Changing a minibinder against a MerR family regulator

The target is a MerR family transcriptional regulator from Alphaproteobacteria.

Target sequence: MRESDVVRTVEGLKRAELRRWVAAGWITPQRRDGETRFRQIDVARLSMIVQIRRDMRIAEDSMPLVLSLVDQVYGLRNELRHLAEAIEAQPEPVRRAITEHRRNRK

Starting minibinder: NNMVELLKILILASEVVDHGDPETIEKLLRRLRRMGLKNVSERMLKAIIQVMKELNKEDDRRRRRRRRRR

Computed backbone of the complex, before any changes:
Amino acid sequence: MRESDVVRTVEGLKRAELRRWVAAGWITPQRRDGETRFRQIDVARLSMIVQIRRDMRIAEDSMPLVLSLVDQVYGLRNELRHLAEAIEAQPEPVRRAITEHRRNRK
Amino acid sequence: NNMVELLKILILASEVVDHGDPETIEKLLRRLRRMGLKNVSERMLKAIIQVMKELNKEDDRRRRRRRRRR
């Protein structure tokens, strides 16, 4: 997706803002054949930031922190989900032992 | 402060990414507003959830690459 397509698609995004954020390294598009190309994850992040700033009045300088928080929250949840799936794949005695251990840590 | 509120929104949104539907998003919005987080919209929640869905796709691709050689 090209820069003009992104500005058209993401409601409330200004071209000047997008260029500043790319220049700052907060959004890192791909370069292909002399053209700047944005991935779906880049477009989703841009849309999210525009909406968060609209609703919560978070300063532009806080955008790297917002991006980092989203990545960290997702990453922790995702690792917990994978761990839970691995535990559920264990035989019932193993699952019960894990549950009993957690209860005894109080 | 706004960053603590954002963190709460992110945590709760992360719980519904894999089980989320439009009705679930609406319930989440009502729950957040009851918690006093009035500066949040459905568009904002949808955008956050969409980022997390895209992160799922990237994680799936990365995991498939690590397994393809074996």

Nothing here was measured in a lab: every structure and every effect on binding is a computed prediction.

The first mutant is V51F, in the binder's third helix, and predicted affinity increases. Valine lies against the target's A44, R45 and M48. Phenylalanine keeps those neighbors and also reaches I41 and V70, so the ring probably fills hydrophobic space that valine leaves open. The change is carried forward.

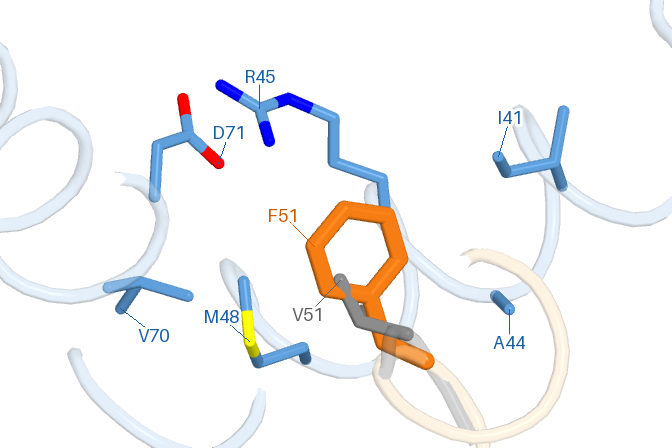
V51F beside target I41, A44, R45, M48 and V70, with the old side chain in gray, the new one in orange and target residues in blue. Here and below, any dashes link polar atoms that lie close in one sampled model; a bond that most other predictions lack is treated as absent in the text.

Next, V40Y, A47Y, I48F and L55Q together are predicted to be very damaging. Y40 leans on the target's D55 and M56, Y47 trades target M48 for S47, and F48 and Q55 keep the old neighbors. Meanwhile the binder's first helix loses touch with target L65 and L69. The added rings may shift how the binder sits, though no single change can be blamed. F51 alone stays.

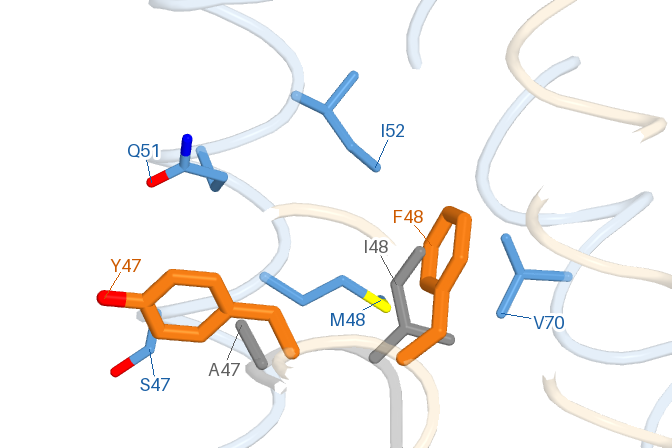
A47Y and I48F near target S47, M48, Q51 and I52.

R65Y leaves predicted affinity about where it was. Neither arginine nor tyrosine makes lasting contact from this spot late in the third helix, so the target has little chance to sense the lost charge. The change is not kept.

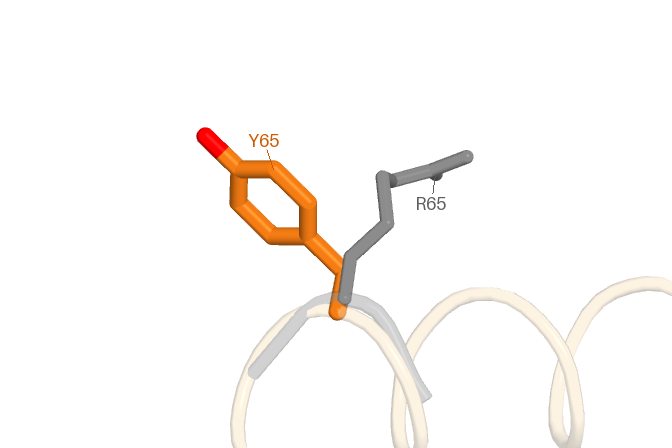
R65Y, with no target residue near enough to draw.

A mutant combining N2K, M52W, L55E and R66W is predicted to bind more tightly. Methionine at 52 meets only the target's Y74, whereas tryptophan spreads across V70, V73 and Y74, a hydrophobic surface suited to a broad ring. K2 keeps a hydrogen bond to the backbone of target M56 and adds one to that of R57. E55 still rests on target I41 and Y74, though its charge sits uncomfortably near D71, and W66 stays clear of the interface. The credit cannot be divided from this mutant alone. All four changes join F51 in the best design so far.

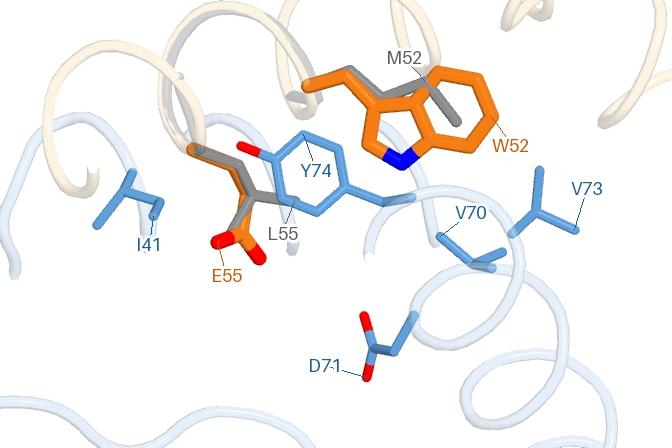
L55E and M52W among target I41, V70, D71, V73 and Y74.

With I9S, E15Y, Q50E and D59R, predicted affinity decreases sharply. Serine at 9 gives up isoleucine's hydrophobic contact with target M56. The binder's D59 has a salt bridge to target R81 and a hydrogen bond to H82, and arginine loses both, settling against Y74 and N78. Positions 15 and 50 hardly engage the target, so the other two changes are the likelier causes. The set is dropped.

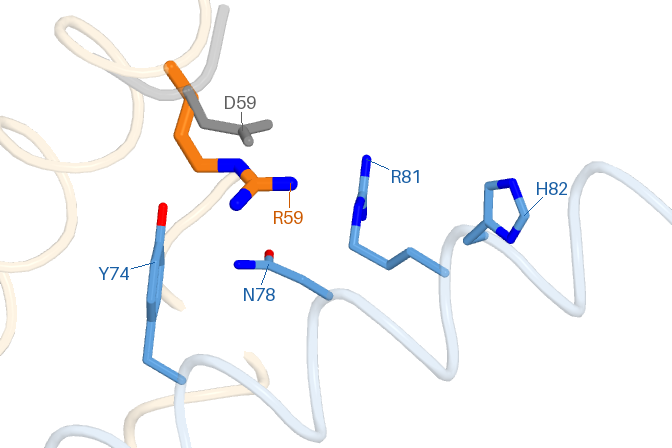
D59R near target Y74, N78, R81 and H82.

The combination of M3G, S41G, E54I and N56M is predicted to bind more weakly and is also left behind. Glycine at 3 removes a side chain nestled among target I58, L65 and V66. Glycine at 41 keeps the backbone hydrogen bond to target D55 but loses serine's own. Methionine at 56 touches target Y74 without asparagine's hydrogen bonds, while I54 keeps glutamate's neighbors. Several of these losses could contribute.

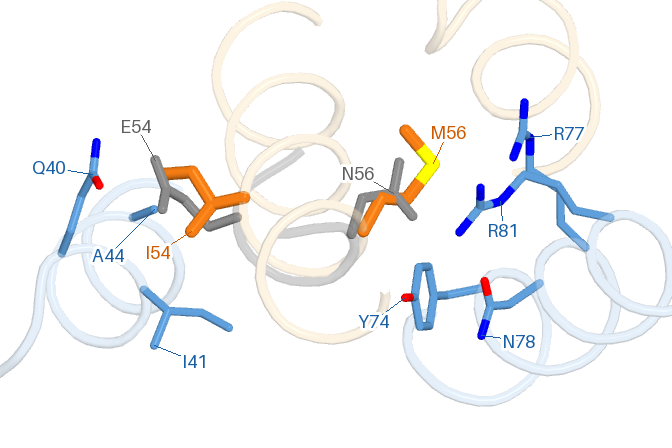
E54I and N56M with target Q40, I41, Y74 and R81.

N56Y by itself is predicted to be tolerated. Tyrosine retains the backbone hydrogen bond to target Y74 and lies against R81, replacing asparagine's side-chain hydrogen bonds. Target R81 also switches its salt bridge from the binder's D59 to D18. These polar contacts seem exchangeable, but with no clear gain, N56 stays.

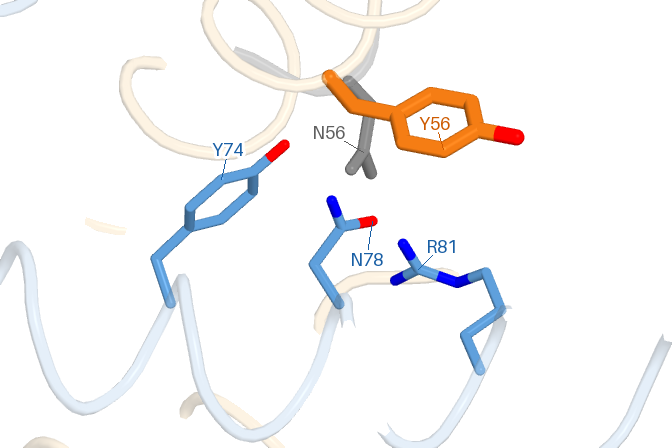
N56Y next to target Y74, N78 and R81.

Reversing a charge with R63E makes little difference to predicted binding. Arginine touches and hydrogen bonds to target H82, while glutamate finds no regular partner. The binder's D59 also leaves target R81 and H82 for Y74, which suggests that this end of the interface can rearrange cheaply. The design keeps R63.

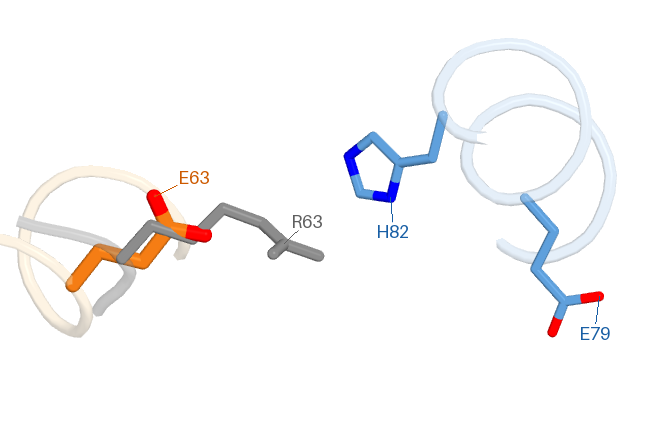
R63E near target E79 and H82.

For E58R, another charge reversal, predicted affinity holds roughly steady. The salt bridge to target R39 disappears, but arginine's long stem still rests on I41. Exposed salt bridges compete with water and often contribute little, which may be the case here. E58 remains.

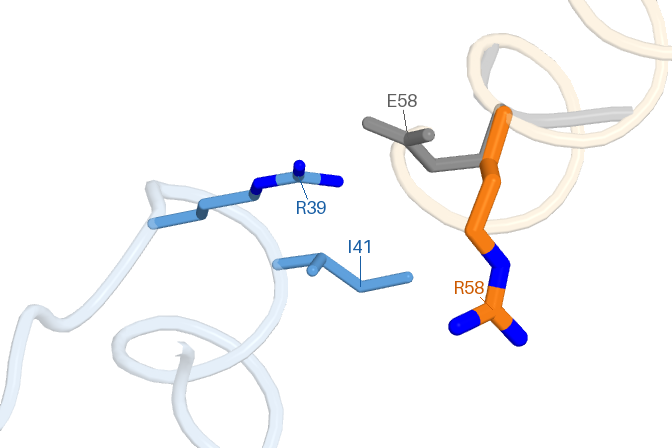
E58R beside target R39 and I41.

Predicted affinity decreases when K2I, M44L, E54D and D60E are made together. Isoleucine at 2 touches target M56 but cannot supply lysine's hydrogen bonds to the target backbone. The shorter D54 no longer reaches target Q40, and position 60 is peripheral either way. L44 keeps methionine's neighbors, target Q51, I52, D55 and M56, although a branched side chain may fit them differently. The cause is unresolved, and the mutant is set aside.

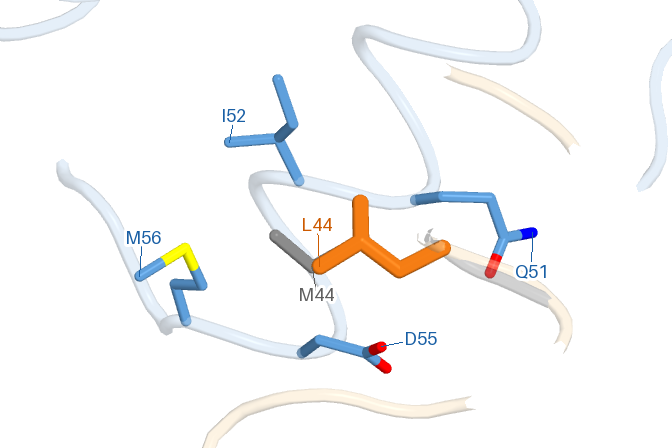
M44L against target Q51, I52, D55 and M56.

The mutant carrying M44V, F51Y, E54K and E58L is predicted to bind far more weakly. The short valine loses contact with target D55, and the binder's nearby loop gives up contacts with D55 and M56. Y51 gains a hydrogen bond to target R45 but loses V70. K54 and L58 both keep target I41 while letting go of Q40 and R39, respectively. The binder's grip seems to loosen in several places at once, and none of the changes is kept.

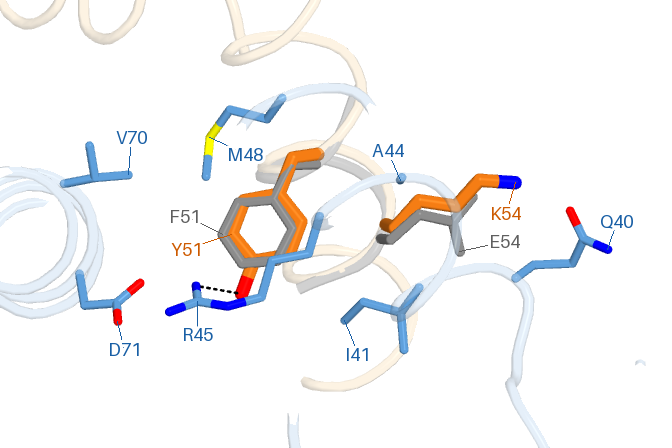
F51Y and E54K near target Q40, I41, R45, M48 and V70.

I48F, now on its own, is predicted to be damaging. Isoleucine sits against both M48 and I52 of the target, but phenylalanine holds only M48, and the binder's W52 slips off target V70. The ring probably fits this space poorly and disturbs its neighbor, which may also account for part of the loss in the earlier mutant containing it. I48 stays.

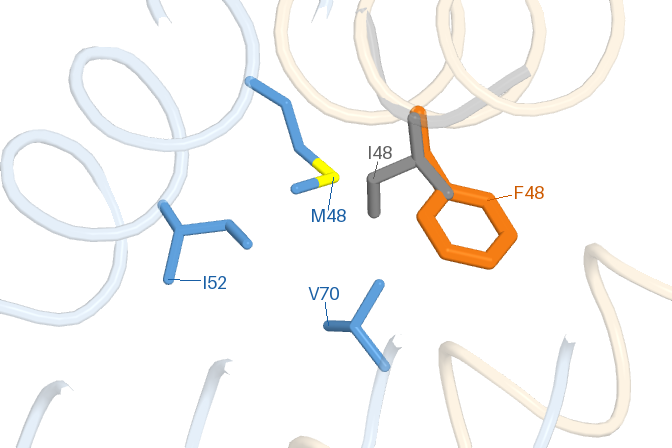
I48F with target M48, I52 and V70.

S41H, in the loop before the third helix, decreases predicted affinity. Serine hydrogen bonds to target D55 through both its backbone and its hydroxyl. Histidine keeps the backbone bond, but its ring merely rests against the aspartate, and the binder's N39 loses target M56. Glycine lacked the same side-chain bond, so a small donor appears to suit this spot. Serine is retained.

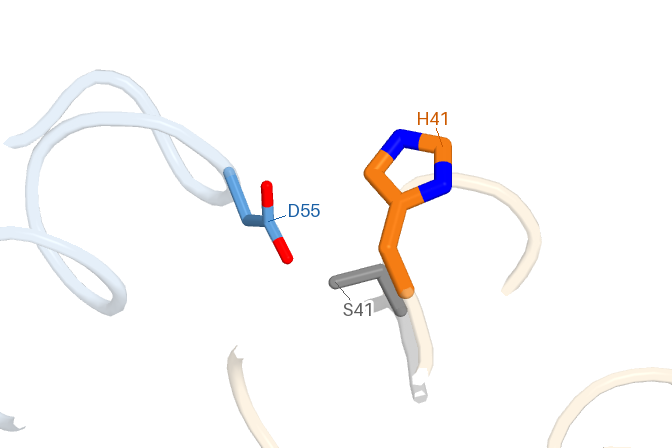
S41H next to target D55.

Taken together, F51Y, E55L, N56Q and R63G are predicted to be about neutral. This time Y51 keeps all of phenylalanine's neighbors, including target V70, and hydrogen bonds to R45 and D71. Tyrosine can evidently be accommodated here, at least in this company. L55 removes the negative charge near target D71, Q56 finds a hydrogen bond to R77, and G63 abandons H82. Gains and losses may cancel, and the best design so far is unchanged.

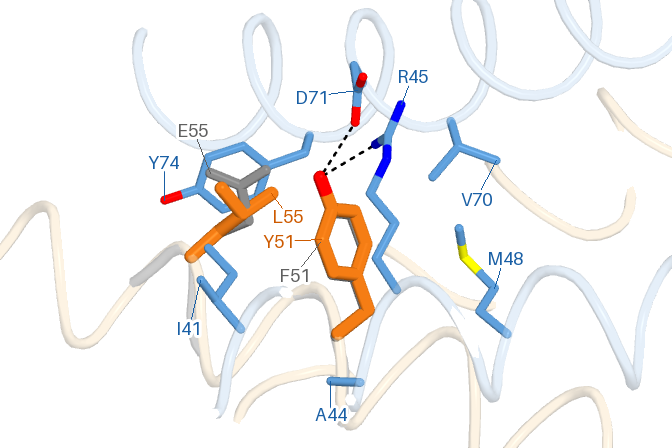
F51Y and E55L among target I41, R45, V70, D71 and Y74.

The single change W52I brings a large decrease in predicted affinity. Like the original methionine, isoleucine reaches only target Y74, leaving V70 and V73 without tryptophan's cover. The binder's F51 also loses target V70, and its M3 and L10 lose I58 and L69. Being hydrophobic is apparently not enough here, and the broad ring may help seat both helices. This points to W52 as a contributor to the earlier four-change gain, and it stays.

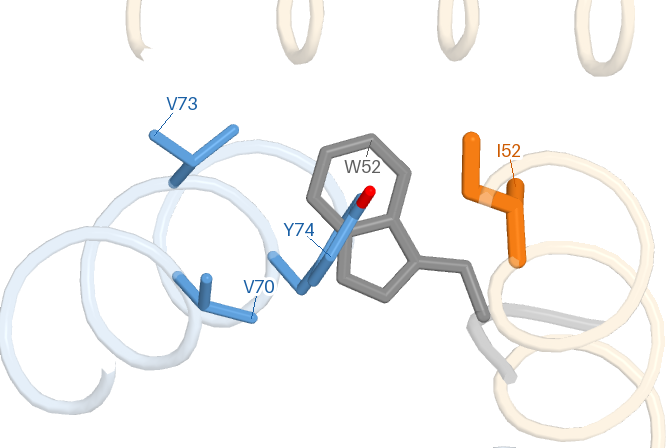
W52I facing target V70, V73 and Y74.

E5D, in the first helix, is predicted to be tolerated. Glutamate and aspartate both only graze target M56, so shortening the side chain while keeping its charge alters little. It is not adopted.

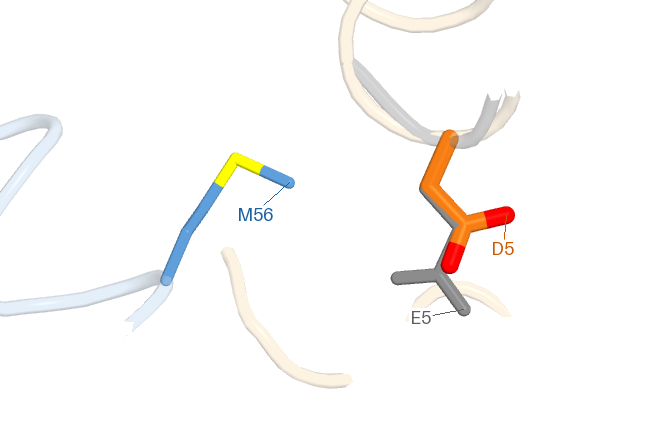
E5D near target M56.

L6P, I9F, E15Y and N39S make a mutant that is predicted to bind much more weakly. Proline gives up most of leucine's contact with target M56 and V66, and it tends to distort a helix because it lacks a backbone NH. F9 loses target M56, S39 only brushes it, and Y15 makes no lasting contact. The binder's K2 also loses its hydrogen bonds to the target backbone. The start of the first helix appears to come unseated, plausibly because of the proline, though this mutant cannot isolate it. It is discarded.

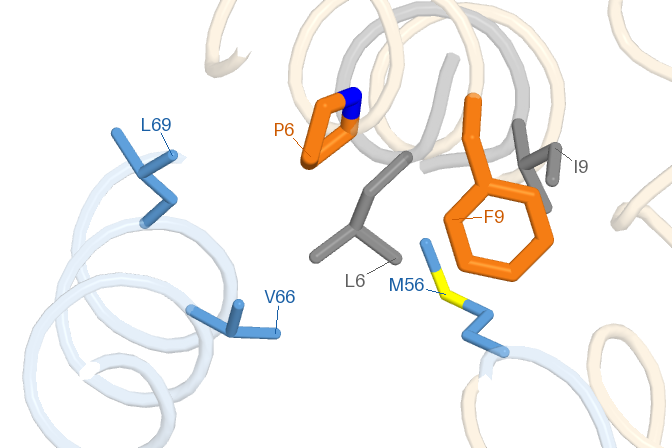
L6P and I9F near target M56, V66 and L69.

Predicted affinity hardly moves with K27R, N39R, R43K and R63G. Position 27, in the second helix, is off the interface, and arginine at 39 touches target M56 as asparagine does. K43 preserves arginine's salt bridge to target E11 and its contact with Q51, along with the nearby like charge of R54. Losing target H82 at position 63 again has no evident cost. None of these is carried forward.

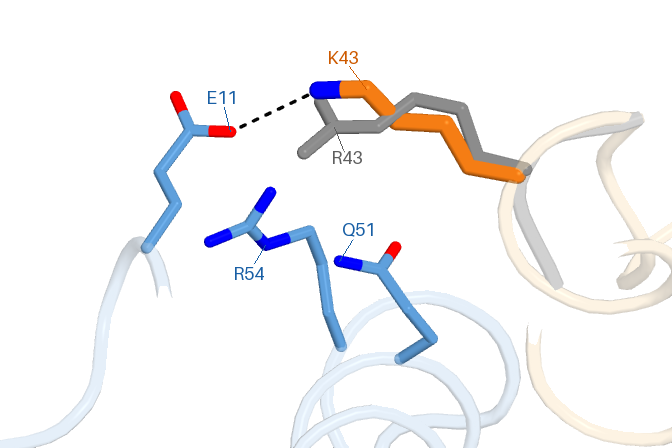
R43K with target E11, Q51 and R54.

Combining I11F, S14N, M44R and D59N is predicted to be strongly damaging. R44 gains a salt bridge to target D55, but brings a charge up against the hydrophobic I52 and M56. N14 adds a hydrogen bond to target R77, N59 trades R81 and H82 for Y74, and F11 does not engage. The binder's first helix also loses contacts with target R57, I58 and L69. Since other mutants lose the same D59 contacts harmlessly, R44 is a reasonable suspect, though unproven. The changes are not kept.

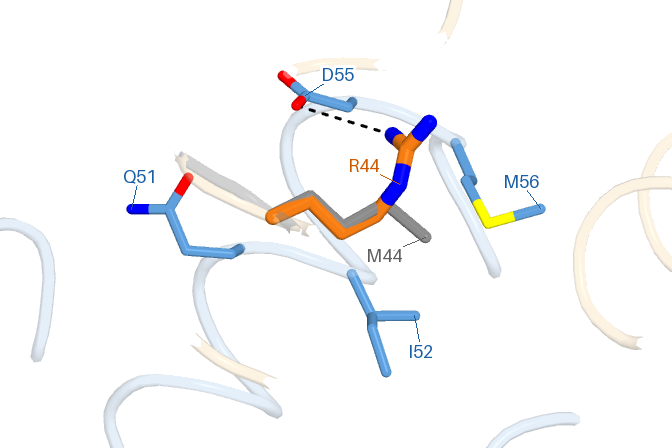
M44R among target Q51, I52, D55 and M56.

The best design overall carries N2K, V51F, M52W, L55E and R66W. It is predicted to bind more tightly than the starting minibinder, and its interface is modelled with confidence.

Final sequence: NKMVELLKILILASEVVDHGDPETIEKLLRRLRRMGLKNVSERMLKAIIQFWKEENKEDDRRRRRWRRRR

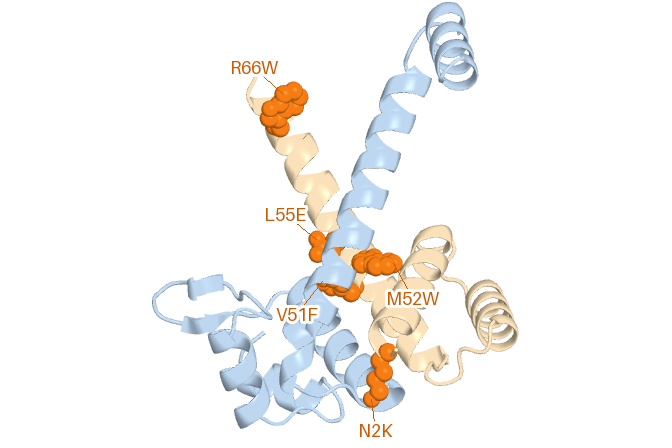
The final complex, with the target in pale blue, the binder in pale orange and side chains that differ from the start as orange spheres.

For this target, the predictions favor large aromatic side chains at binder positions 51 and 52: phenylalanine reaching target I41, M48 and V70, and tryptophan covering V70, V73 and Y74. Beside them they favor isoleucine over a ring at 48, and in the loop, a serine at 41 that hydrogen bonds to target D55. Methionine looks safest at 44, and the binder's M3, L6, I9 and L10 supply hydrophobic contacts along the target from M56 to V73, with K2 bonding to the backbone at one end. Support for these last positions comes from contacts and combined changes, so it is less direct.

The predictions are more relaxed about binder positions 5, 56, 58, 63 and 65, and accept either arginine or lysine at 43, opposite target E11. They argue against shrinking 52 or enlarging 41 or 48, and, more tentatively, against a charge at 44 or a proline or glycine among the first helix's contact residues. Well-fitted hydrophobic side chains in the middle of the interface appear to matter more to predicted affinity than the salt bridges at its edges.